Scientist: An arginine on a helix of the target, a putative pterin-4-alpha-carbinolamine dehydratase from Acidobacteriota, meets both chains of this antibody Fv.

The target is: MSDPLDSTQLNAALATLPGWSLQGNAIQRQFTITSFPDAVAVLTRLAFEAESVDHHPDFVLEYRRLTVRFWTHTANGVTQKDVDGARTAERLVGQYAVFEK

The starting antibody is: VH: QVQLVQSGAEVKKPGASVKVSCKASGYTFTKYYMNWMRQAPGQGLEWMGWINANNGEATYADKFQGRVTFTLDTSISTAYMELSRLRSDDTAVYYCARLPTDASYRSTAYWGQGTLVTVSS VL: DVVMTQSPLSLPVTLGQPASISCRSSQSVSDSQGLNFLHWYLQKPGQSPQLLIYLASNRASGVPDRFSGSGSGTDFTLKISRVEAEDVGVYYCMQQLDVPLTFGQGTKLEIK

A model of the two together, with the target as the first chain:
């Protein structure tokens, strides 16, 4: 469904996604990757996954810092597709990120 | 290395309030939600709610709505739970906890040592 | 609210024998991607709960491999291949998909 999540649904999702936060009408997280080549590699892997599910994040890569931002244009906000994207990003990118306590 | 250290046991009379502290160390306090649970003597665990340490937004289980307040002092990495208008059936051990996340490859949980709150006339 | 039902509630076991605990939820605790937000805790006598299994089947760090979790959707199982004396305590399942977060009633494991 492409309906925006209400605040209760969104908070339940964010409670399991440390480092992700609501910024305007989107959820986002910045990852610090262990090396620049790994950052380019995992960005590419995430791009393939985004294409396969036809739901694409915004990316900003600044050296080893990768910001991933999900929102749904047609809902002008955050939907379940964006949460699914964030969980996928955690699995694909997080294993290369510099450990943060 | 991660620790959640709670304030000591309290004895209260019905109608009073109690405030339990939970000091976190060993991790980035503002990146995680802090959960509060309680356990009455001889009984199971009950979720009271959580607070987002990034923005201070709290969610309370319906049973406690209106009587419980979660707050933070991020400068000392400490969460607080205040329960008002205490009744004898509020006698329980109260826990703060960082619960599992959808971490990319490994997840874990950390619980405080518990704070016994006894409410008796 | 999602109701979590454990069985049995009391589990006497002979040392060295296997043990199995069931947890059933009143509605699915799987997300849209099939991830099961179901965790198992052990509360040893006089202690805080400690995580054993997260996301249905993953052992937490430091947990012996005699503990295993399985299941999906609404039916979950914790198994101990050979019970040791240190396994005594109360086992809880917990769902973390829907607010409010809810626990099972607990299963008290004892050595007989």
């Amino acid at each position: 469904m492409s309906d925006p999540l209400d605040s209760t649904q969104l908070n339940a999702a964010l409670a399991t996604l440390p480092g992700w936060s609501l910024q305007g009408n989107a959820i986002q997280r910045q990852f610090t990757i262990t090396s620049f080549p790994d950052a380019v590699a995992v960005l590419t892997r995430l791009a393939f996954e985004a294409e396969s599910v036809d739901h694409h994040p915004d990316f900003v890569l600044e050296y080893r810092r990768l910001t991933v931002r999900f929102w749904t244009h047609t809902a002008n906000g955050v939907t379940q597709k964006d949460v699914d994207g964030a969980r996928t990003a955690e699995r694909l990118v997080g294993q290369y990120a510099v450990f943060e306590k | 290395q991660v620790q959640l250290v709670q304030s000591g046991a309290e004895v209260k009379k019905p109608g009073a309030s109690v405030k339990v502290s939970c000091k976190a160390s060993g991790y980035t306090f503002t990146k995680y939600y802090m959960n509060w649970m309680r356990q009455a003597p001889g009984q199971g665990l009950e979720w009271m709610g959580w607070i987002n340490a990034n923005n201070g937004e709290a969610t309370y289980a319906d049973k406690f709505q209106g009587r419980v307040t979660f707050t933070l002092d991020t400068s000392i990495s400490t969460a607080y739970m205040e329960l008002s208008r205490l009744r004898s059936d509020d006698t329980a051990v109260y826990y703060c906890a960082r619960l599992p996340t959808d971490a990319s490859y490994r997840s874990t949980a950390y619980w405080g040592q518990g704070t016994l709150v006894t409410v008796s006339s | 609210d999602v109701v979590m039902t454990q069985s049995p509630l009391s589990l006497p076991v002979t040392l060295g024998q296997p043990a199995s605990i069931s947890c059933r939820s009143s509605q699915s605790v799987s997300d849209s991607q099939g991830l099961n937000f179901l965790h198992w805790y052990l509360q040893k006598p006089g202690q805080s709960p400690q995580l054993l299994i997260y996301l249905a089947s993953n052992r937490a760090s430091g947990v012996p491999d005699r503990f295993s979790g399985s299941g999906s959707g609404t039916d979950f199982t914790l198994k101990i291949s050979r019970v040791e004396a240190e396994d005594v305590g109360v086992y809880y399942c917990m769902q973390q998909l829907d607010v409010p977060l809810t626990f099972g009633q607990g299963t008290k494991l004892e050595i007989k």

Colleague: That is Arg87. Numbering runs sequentially along each chain; H: and L: mark the antibody's heavy and light chains, and target residues have no prefix. Every structure and binding effect here is predicted by computation, not measured. The best design so far serves as the template.

Scientist: H:Lys31 forms a salt bridge with Glu100, H:Asp102 holds Thr16 and pairs with Arg87, and H:Tyr105 has no lasting contact. Would H:Lys31Asp, H:Asp102Ser and H:Tyr105Lys be an upgrade?

Colleague: Yes, a predicted upgrade, and the new template. H:Asp31 bonds to the Gly19 backbone and pairs with Lys101, H:Ser102 hydrogen-bonds to Arg87 and the Thr16 backbone, and H:Lys105 grazes Tyr96, Ala97 and Glu100. The new polar contacts may help, but no single replacement can take the credit.

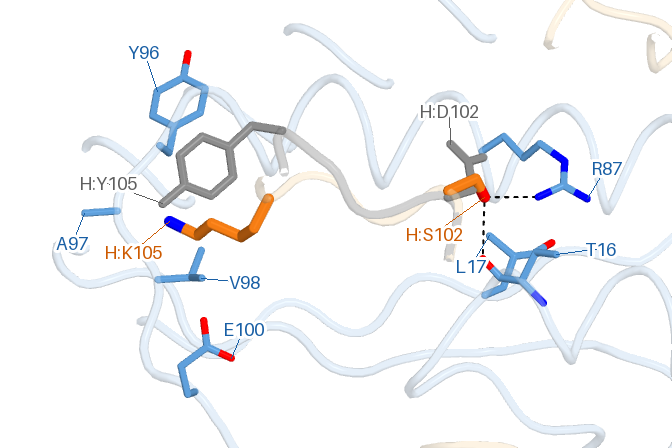
H:Asp102Ser and H:Tyr105Lys, old side chains gray and new orange, with target residues including Thr16, Arg87 and Glu100 in blue. Dashes in these pictures mark polar contacts in a single prediction; only those that persist from model to model count as bonds in the text.

Scientist: L:Phe37 rests against Thr16 and Arg87, the partners of H:Ser102. Are H:Ser102Leu and L:Phe37Gln worth keeping?

Colleague: No, predicted binding declines sharply, leaving no reliable placement. Losing both the serine hydroxyl and the aromatic packing probably undermines this patch.

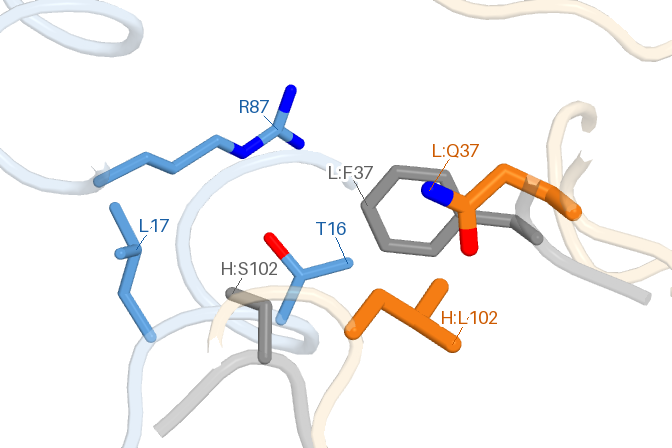
H:Ser102Leu and L:Phe37Gln with Thr16, Leu17 and Arg87.

Scientist: H:Tyr32 lies against Pro18, and H:Ser104 bonds to the Glu90 backbone. Do H:Tyr32Val and H:Ser104Thr raise, lower or preserve binding?

Colleague: They lower it in the prediction. Valine scarcely reaches Pro18, H:Ala103 loses that proline, and threonine trades the backbone bond for contact with Arg91. Poorer coverage of Pro18 may contribute.

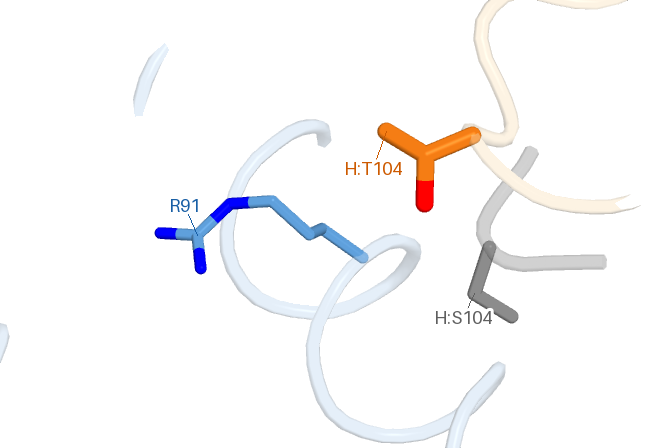
H:Ser104Thr with Arg91, the old binder laid onto the new pose.

Scientist: H:Asp31 engages Gly19 and Lys101. Does H:Asp31Tyr gain or lose affinity?

Colleague: Neither, as modelled, so the template stays. Tyrosine keeps the Gly19 backbone bond and leans on Pro18, perhaps offsetting the lost salt bridge.

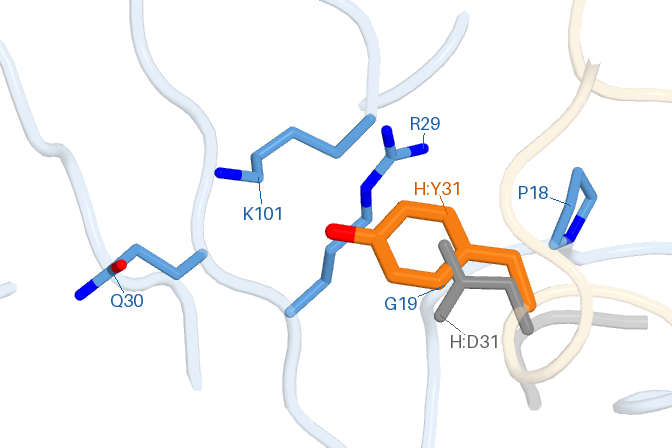
H:Asp31Tyr with Pro18, Gly19 and Lys101.

Scientist: H:Thr28 touches Lys101, while H:Tyr33 bonds to Asn11 and covers Asn11, Leu14 and Ala15. Suppose H:Thr28Val and H:Tyr33Glu go in. Is that an upgrade?

Colleague: No, a large predicted downgrade, with no trustworthy pose. A carboxylate probably suits the nonpolar Leu14 and Ala15 poorly, though its effect is not isolated.

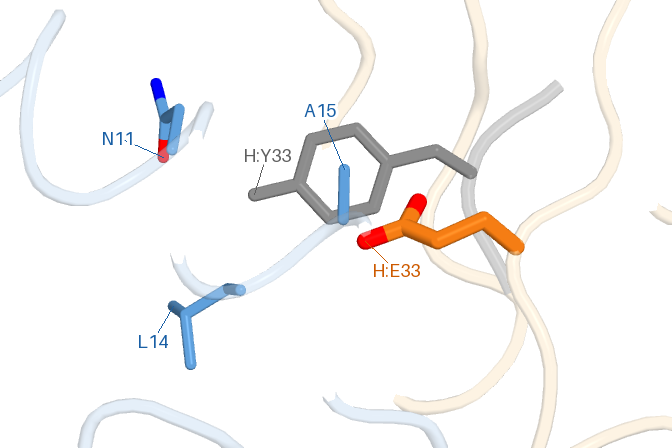
H:Tyr33Glu with Asn11, Leu14 and Ala15.

Scientist: Back at the aspartate beside Gly19 and Lys101, is H:Asp31Ser worth adopting?

Colleague: Not especially; computed binding barely changes, and aspartate stays. Serine retains only the Gly19 backbone bond, suggesting that the salt bridge is dispensable.

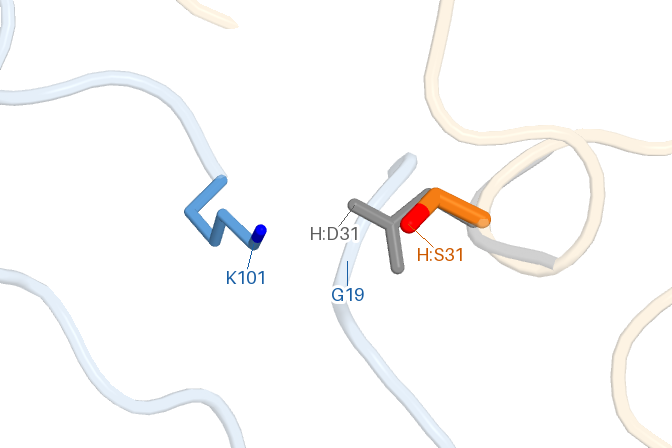
H:Asp31Ser with Gly19 and Lys101.

Scientist: Consider H:Tyr32Asp and H:Tyr33Val, replacing the CDR-H1 rings on Pro18 and the Asn11 helix. What happens to binding?

Colleague: It is predicted to fall steeply, and no dependable arrangement emerges. These shorter side chains probably cannot cover the same surface.

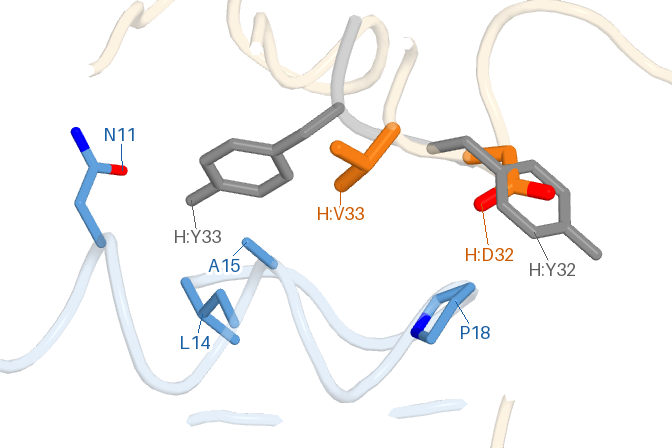
H:Tyr32Asp and H:Tyr33Val with Asn11, Leu14, Ala15 and Pro18.

Scientist: H:Glu57 hydrogen-bonds to Asn11, and H:Ser102 to Thr16 and Arg87. Does a design with H:Glu57Asn and H:Ser102Leu lose or gain affinity?

Colleague: It loses a great deal of predicted affinity. H:Asn57 lets go of the target. Leucine keeps the main-chain bond to Thr16 but its side chain can only pack, while L:Gln96 loses Thr16 and L:Val99 loses Thr8. Its bulk may displace the light chain.

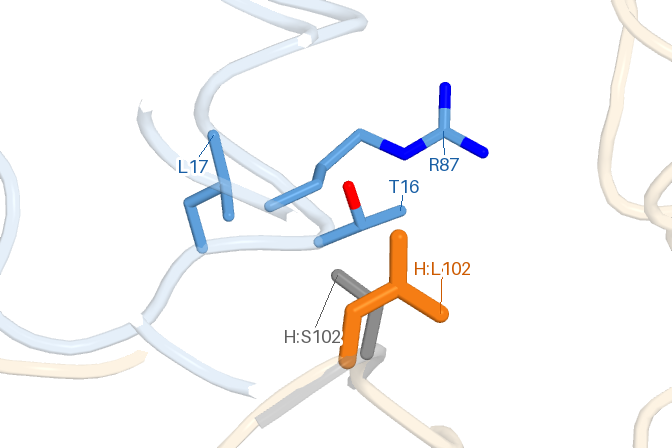
H:Ser102Leu with Thr16, Leu17 and Arg87.

Scientist: H:Tyr33 covers the Asn11 helix, H:Ser104 bonds to Glu90, and L:Ser32 to Gln80 and Asp84. Would H:Tyr33Gln, H:Ser104His and L:Ser32Tyr be an upgrade?

Colleague: No, a severe downgrade in the model, without a credible complex. Ring loss or crowding where the serines sit could be responsible.

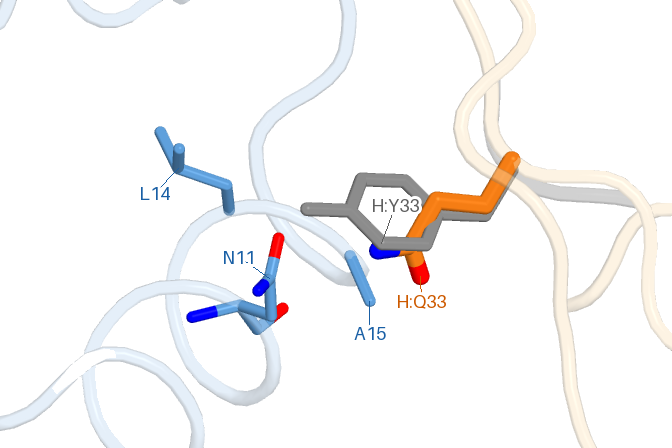
H:Tyr33Gln with Asn11, Leu14 and Ala15, the variant laid onto the earlier pose.

Scientist: L:Gln33 bonds to Thr88 and the Asp84 backbone, and H:Tyr33 to Asn11. Would H:Tyr33Phe and L:Gln33Leu be worth keeping?

Colleague: Yes, predicted binding improves, and both enter the template. Phenylalanine still covers Asn11, Leu14 and Ala15, and leucine lies against Asp84 and Arg87. Both give up hydrogen bonds, so packing seems to matter more here, though their contributions cannot be separated.

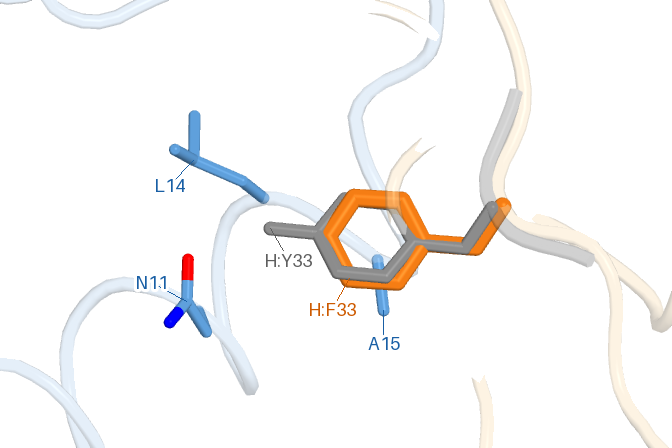
H:Tyr33Phe with Asn11, Leu14 and Ala15.

Scientist: L:Asp31 pairs with Arg87 near the like-charged Asp84, H:Ser102 also holds Arg87, and H:Phe33 covers Ala15. Do H:Phe33Val, H:Ser102Arg and L:Asp31Gln raise, lower or preserve binding?

Colleague: They lower expected binding greatly, and the pose is uncertain. Placing a positive charge beside Arg87 while removing its acidic partner is plausibly costly, as is losing the ring.

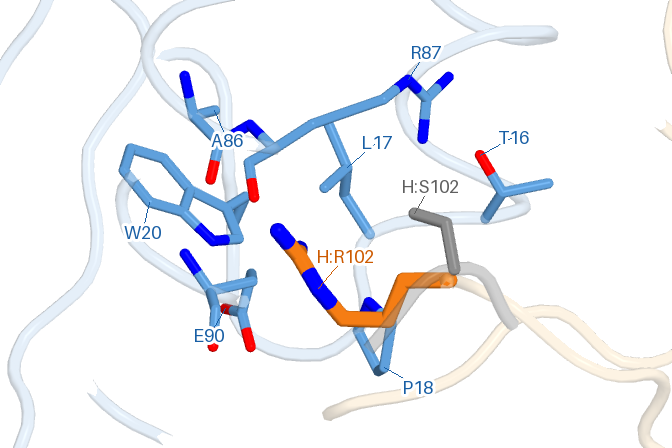
H:Ser102Arg with Thr16, Arg87 and Glu90, the variant laid onto the earlier pose.

Scientist: L:Val99 touches Thr8, H:Phe33 the same helix, and L:Leu33 Asp84 and Arg87. Is affinity gained or lost with H:Phe33Asp, L:Leu33Phe and L:Val99Lys?

Colleague: Much is lost, by prediction. There is no reliable structure to interpret, but putting charges at nonpolar contacts is a likely cause.

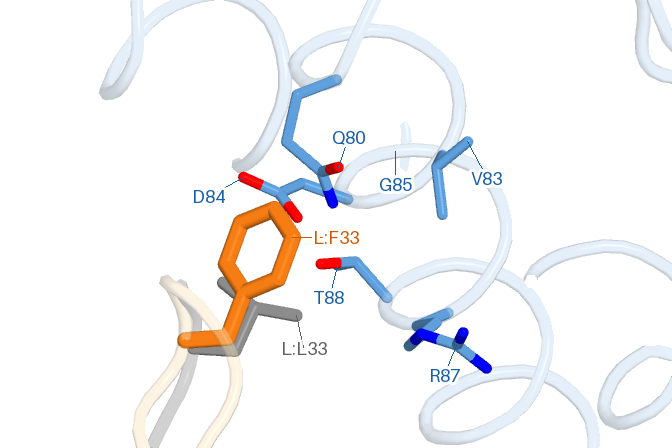
L:Leu33Phe with Asp84, Arg87 and Thr88, the variant laid onto the earlier pose.

Scientist: H:Ser104 meets Glu90 and Arg91, and L:Phe37 meets Thr16 and Arg87. Would H:Ser104Asn with L:Phe37Asn be an upgrade?

Colleague: No, a large computed downgrade. Neither asparagine holds the target. H:Ser102 and L:Gln96 lose their hold on Thr16, although CDR-H2 gains contact with Asn11. The light-chain ring may brace the region around Thr16.

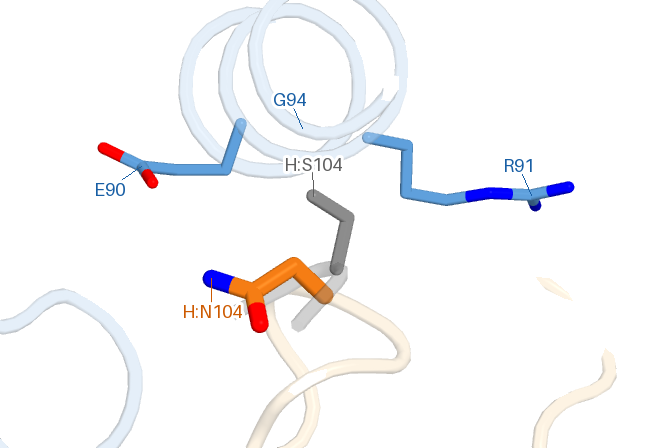
H:Ser104Asn with Glu90, Arg91 and Gly94.

Scientist: H:Asn52 in CDR-H2 only brushes Asn11. Is H:Asn52Gln worth adopting?

Colleague: Yes, modelled binding improves, and this becomes the template. Glutamine hydrogen-bonds to Asn11, probably because its extra methylene brings the amide within reach.

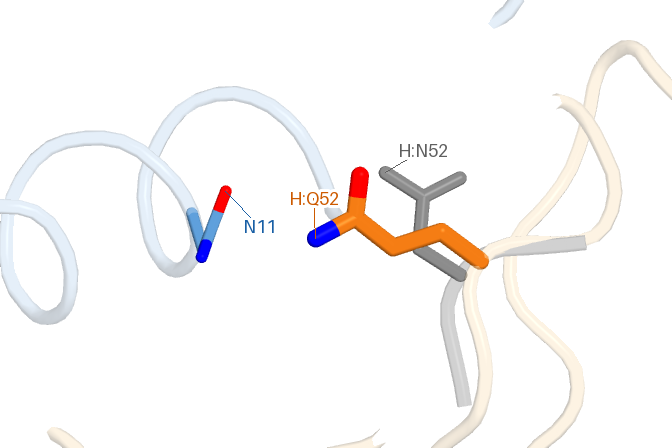
H:Asn52Gln with Asn11.

Scientist: H:Thr28 now bonds to the Lys101 backbone, and H:Asp31 contacts just Gly19. Do H:Thr28Glu and H:Asp31Arg raise, lower or preserve binding?

Colleague: They preserve predicted binding, so the template stands. Glutamate rests against Lys101, and arginine against Pro18 and Gly19. Repulsion from nearby Arg29 may cancel any benefit of that packing.

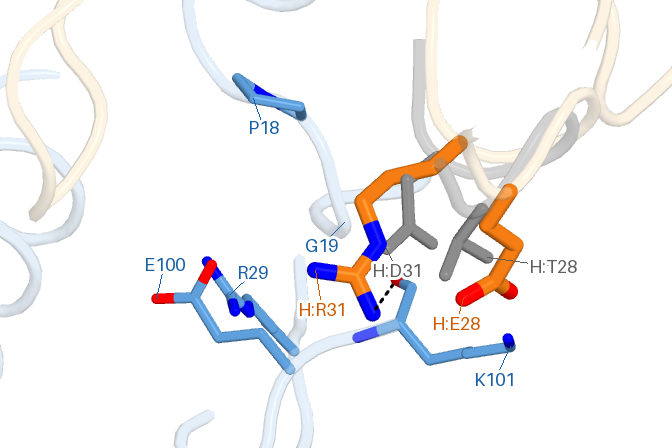
H:Thr28Glu and H:Asp31Arg with Pro18, Gly19, Arg29 and Lys101.

Scientist: H:Lys105 now bonds to the Gly94 backbone, H:Phe33 covers the Asn11 helix, and H:Ser102 links Thr16 and Arg87. Do H:Phe33Ile, H:Ser102Tyr and H:Lys105Gln gain or lose affinity?

Colleague: The predicted loss is large, with no convincing placement. Tyrosine may be too big for the serine's niche, and branched isoleucine may substitute poorly for a flat ring.

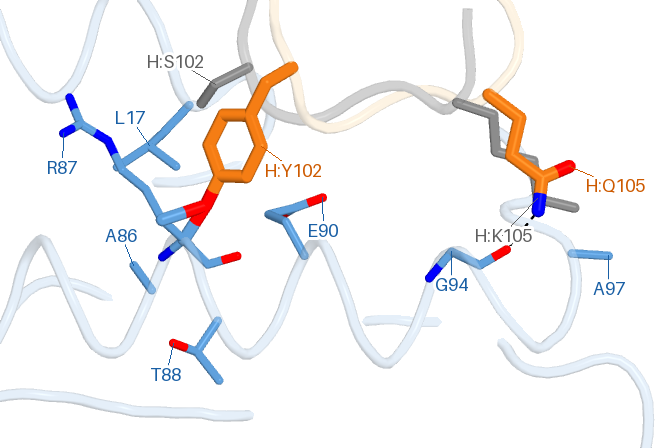
H:Ser102Tyr and H:Lys105Gln with Arg87, Glu90 and Gly94.

Scientist: H:Asp31 sits on Gly19, and L:Leu33 on Asp84 and Arg87. Would H:Asp31Asn with L:Leu33Val be an upgrade?

Colleague: No, a predicted downgrade. Asparagine keeps the Gly19 contacts, but valine reaches only Asp84. Since H:Asp31 tolerates other replacements, the lost Arg87 packing is the likelier cause.

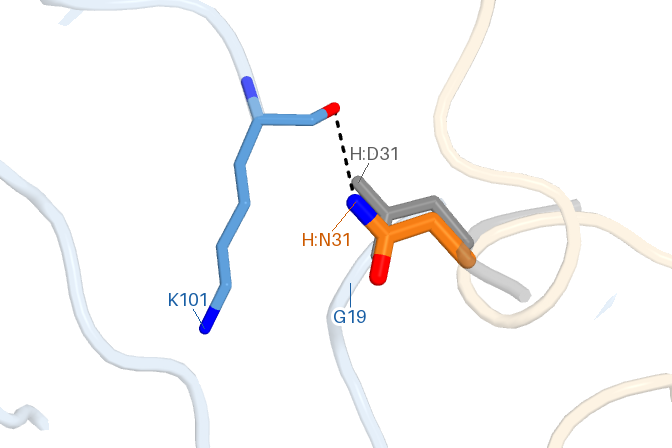
H:Asp31Asn with Gly19 and Lys101.

Scientist: Which design is best overall?

Colleague: The one carrying H:Lys31Asp, H:Tyr33Phe, H:Asn52Gln, H:Asp102Ser, H:Tyr105Lys and L:Gln33Leu. It is predicted to bind far better than the start, with a confidently modelled interface.

Its sequence is: VH: QVQLVQSGAEVKKPGASVKVSCKASGYTFTDYFMNWMRQAPGQGLEWMGWIQANNGEATYADKFQGRVTFTLDTSISTAYMELSRLRSDDTAVYYCARLPTSASKRSTAYWGQGTLVTVSS VL: DVVMTQSPLSLPVTLGQPASISCRSSQSVSDSLGLNFLHWYLQKPGQSPQLLIYLASNRASGVPDRFSGSGSGTDFTLKISRVEAEDVGVYYCMQQLDVPLTFGQGTKLEIK

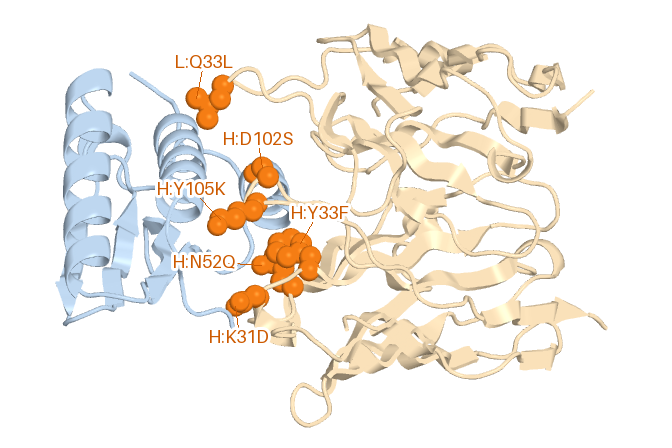
The final complex, target pale blue and binder pale orange, with side chains that differ from the start as orange spheres.

Scientist: What does this target want from a binder?

Colleague: The predictions favor aromatic rings on its exposed packing surfaces: H:Phe33 over Asn11, Leu14 and Ala15, H:Tyr32 on Pro18, and L:Phe37 against Thr16 and Arg87. Around Arg87 they favor small, hydrogen-bonding H:Ser102, acidic L:Asp31 and the nonpolar reach of L:Leu33. Asn11 suits the longer amide of H:Gln52, while H:Asp31 accepts varied replacements.

They disfavor charged or nonaromatic substitutes for those rings, bulk in place of H:Ser102, and possibly enlarging H:Ser104. Most of this is inferred from combined replacements; only H:Asn52Gln shows a predicted gain on its own.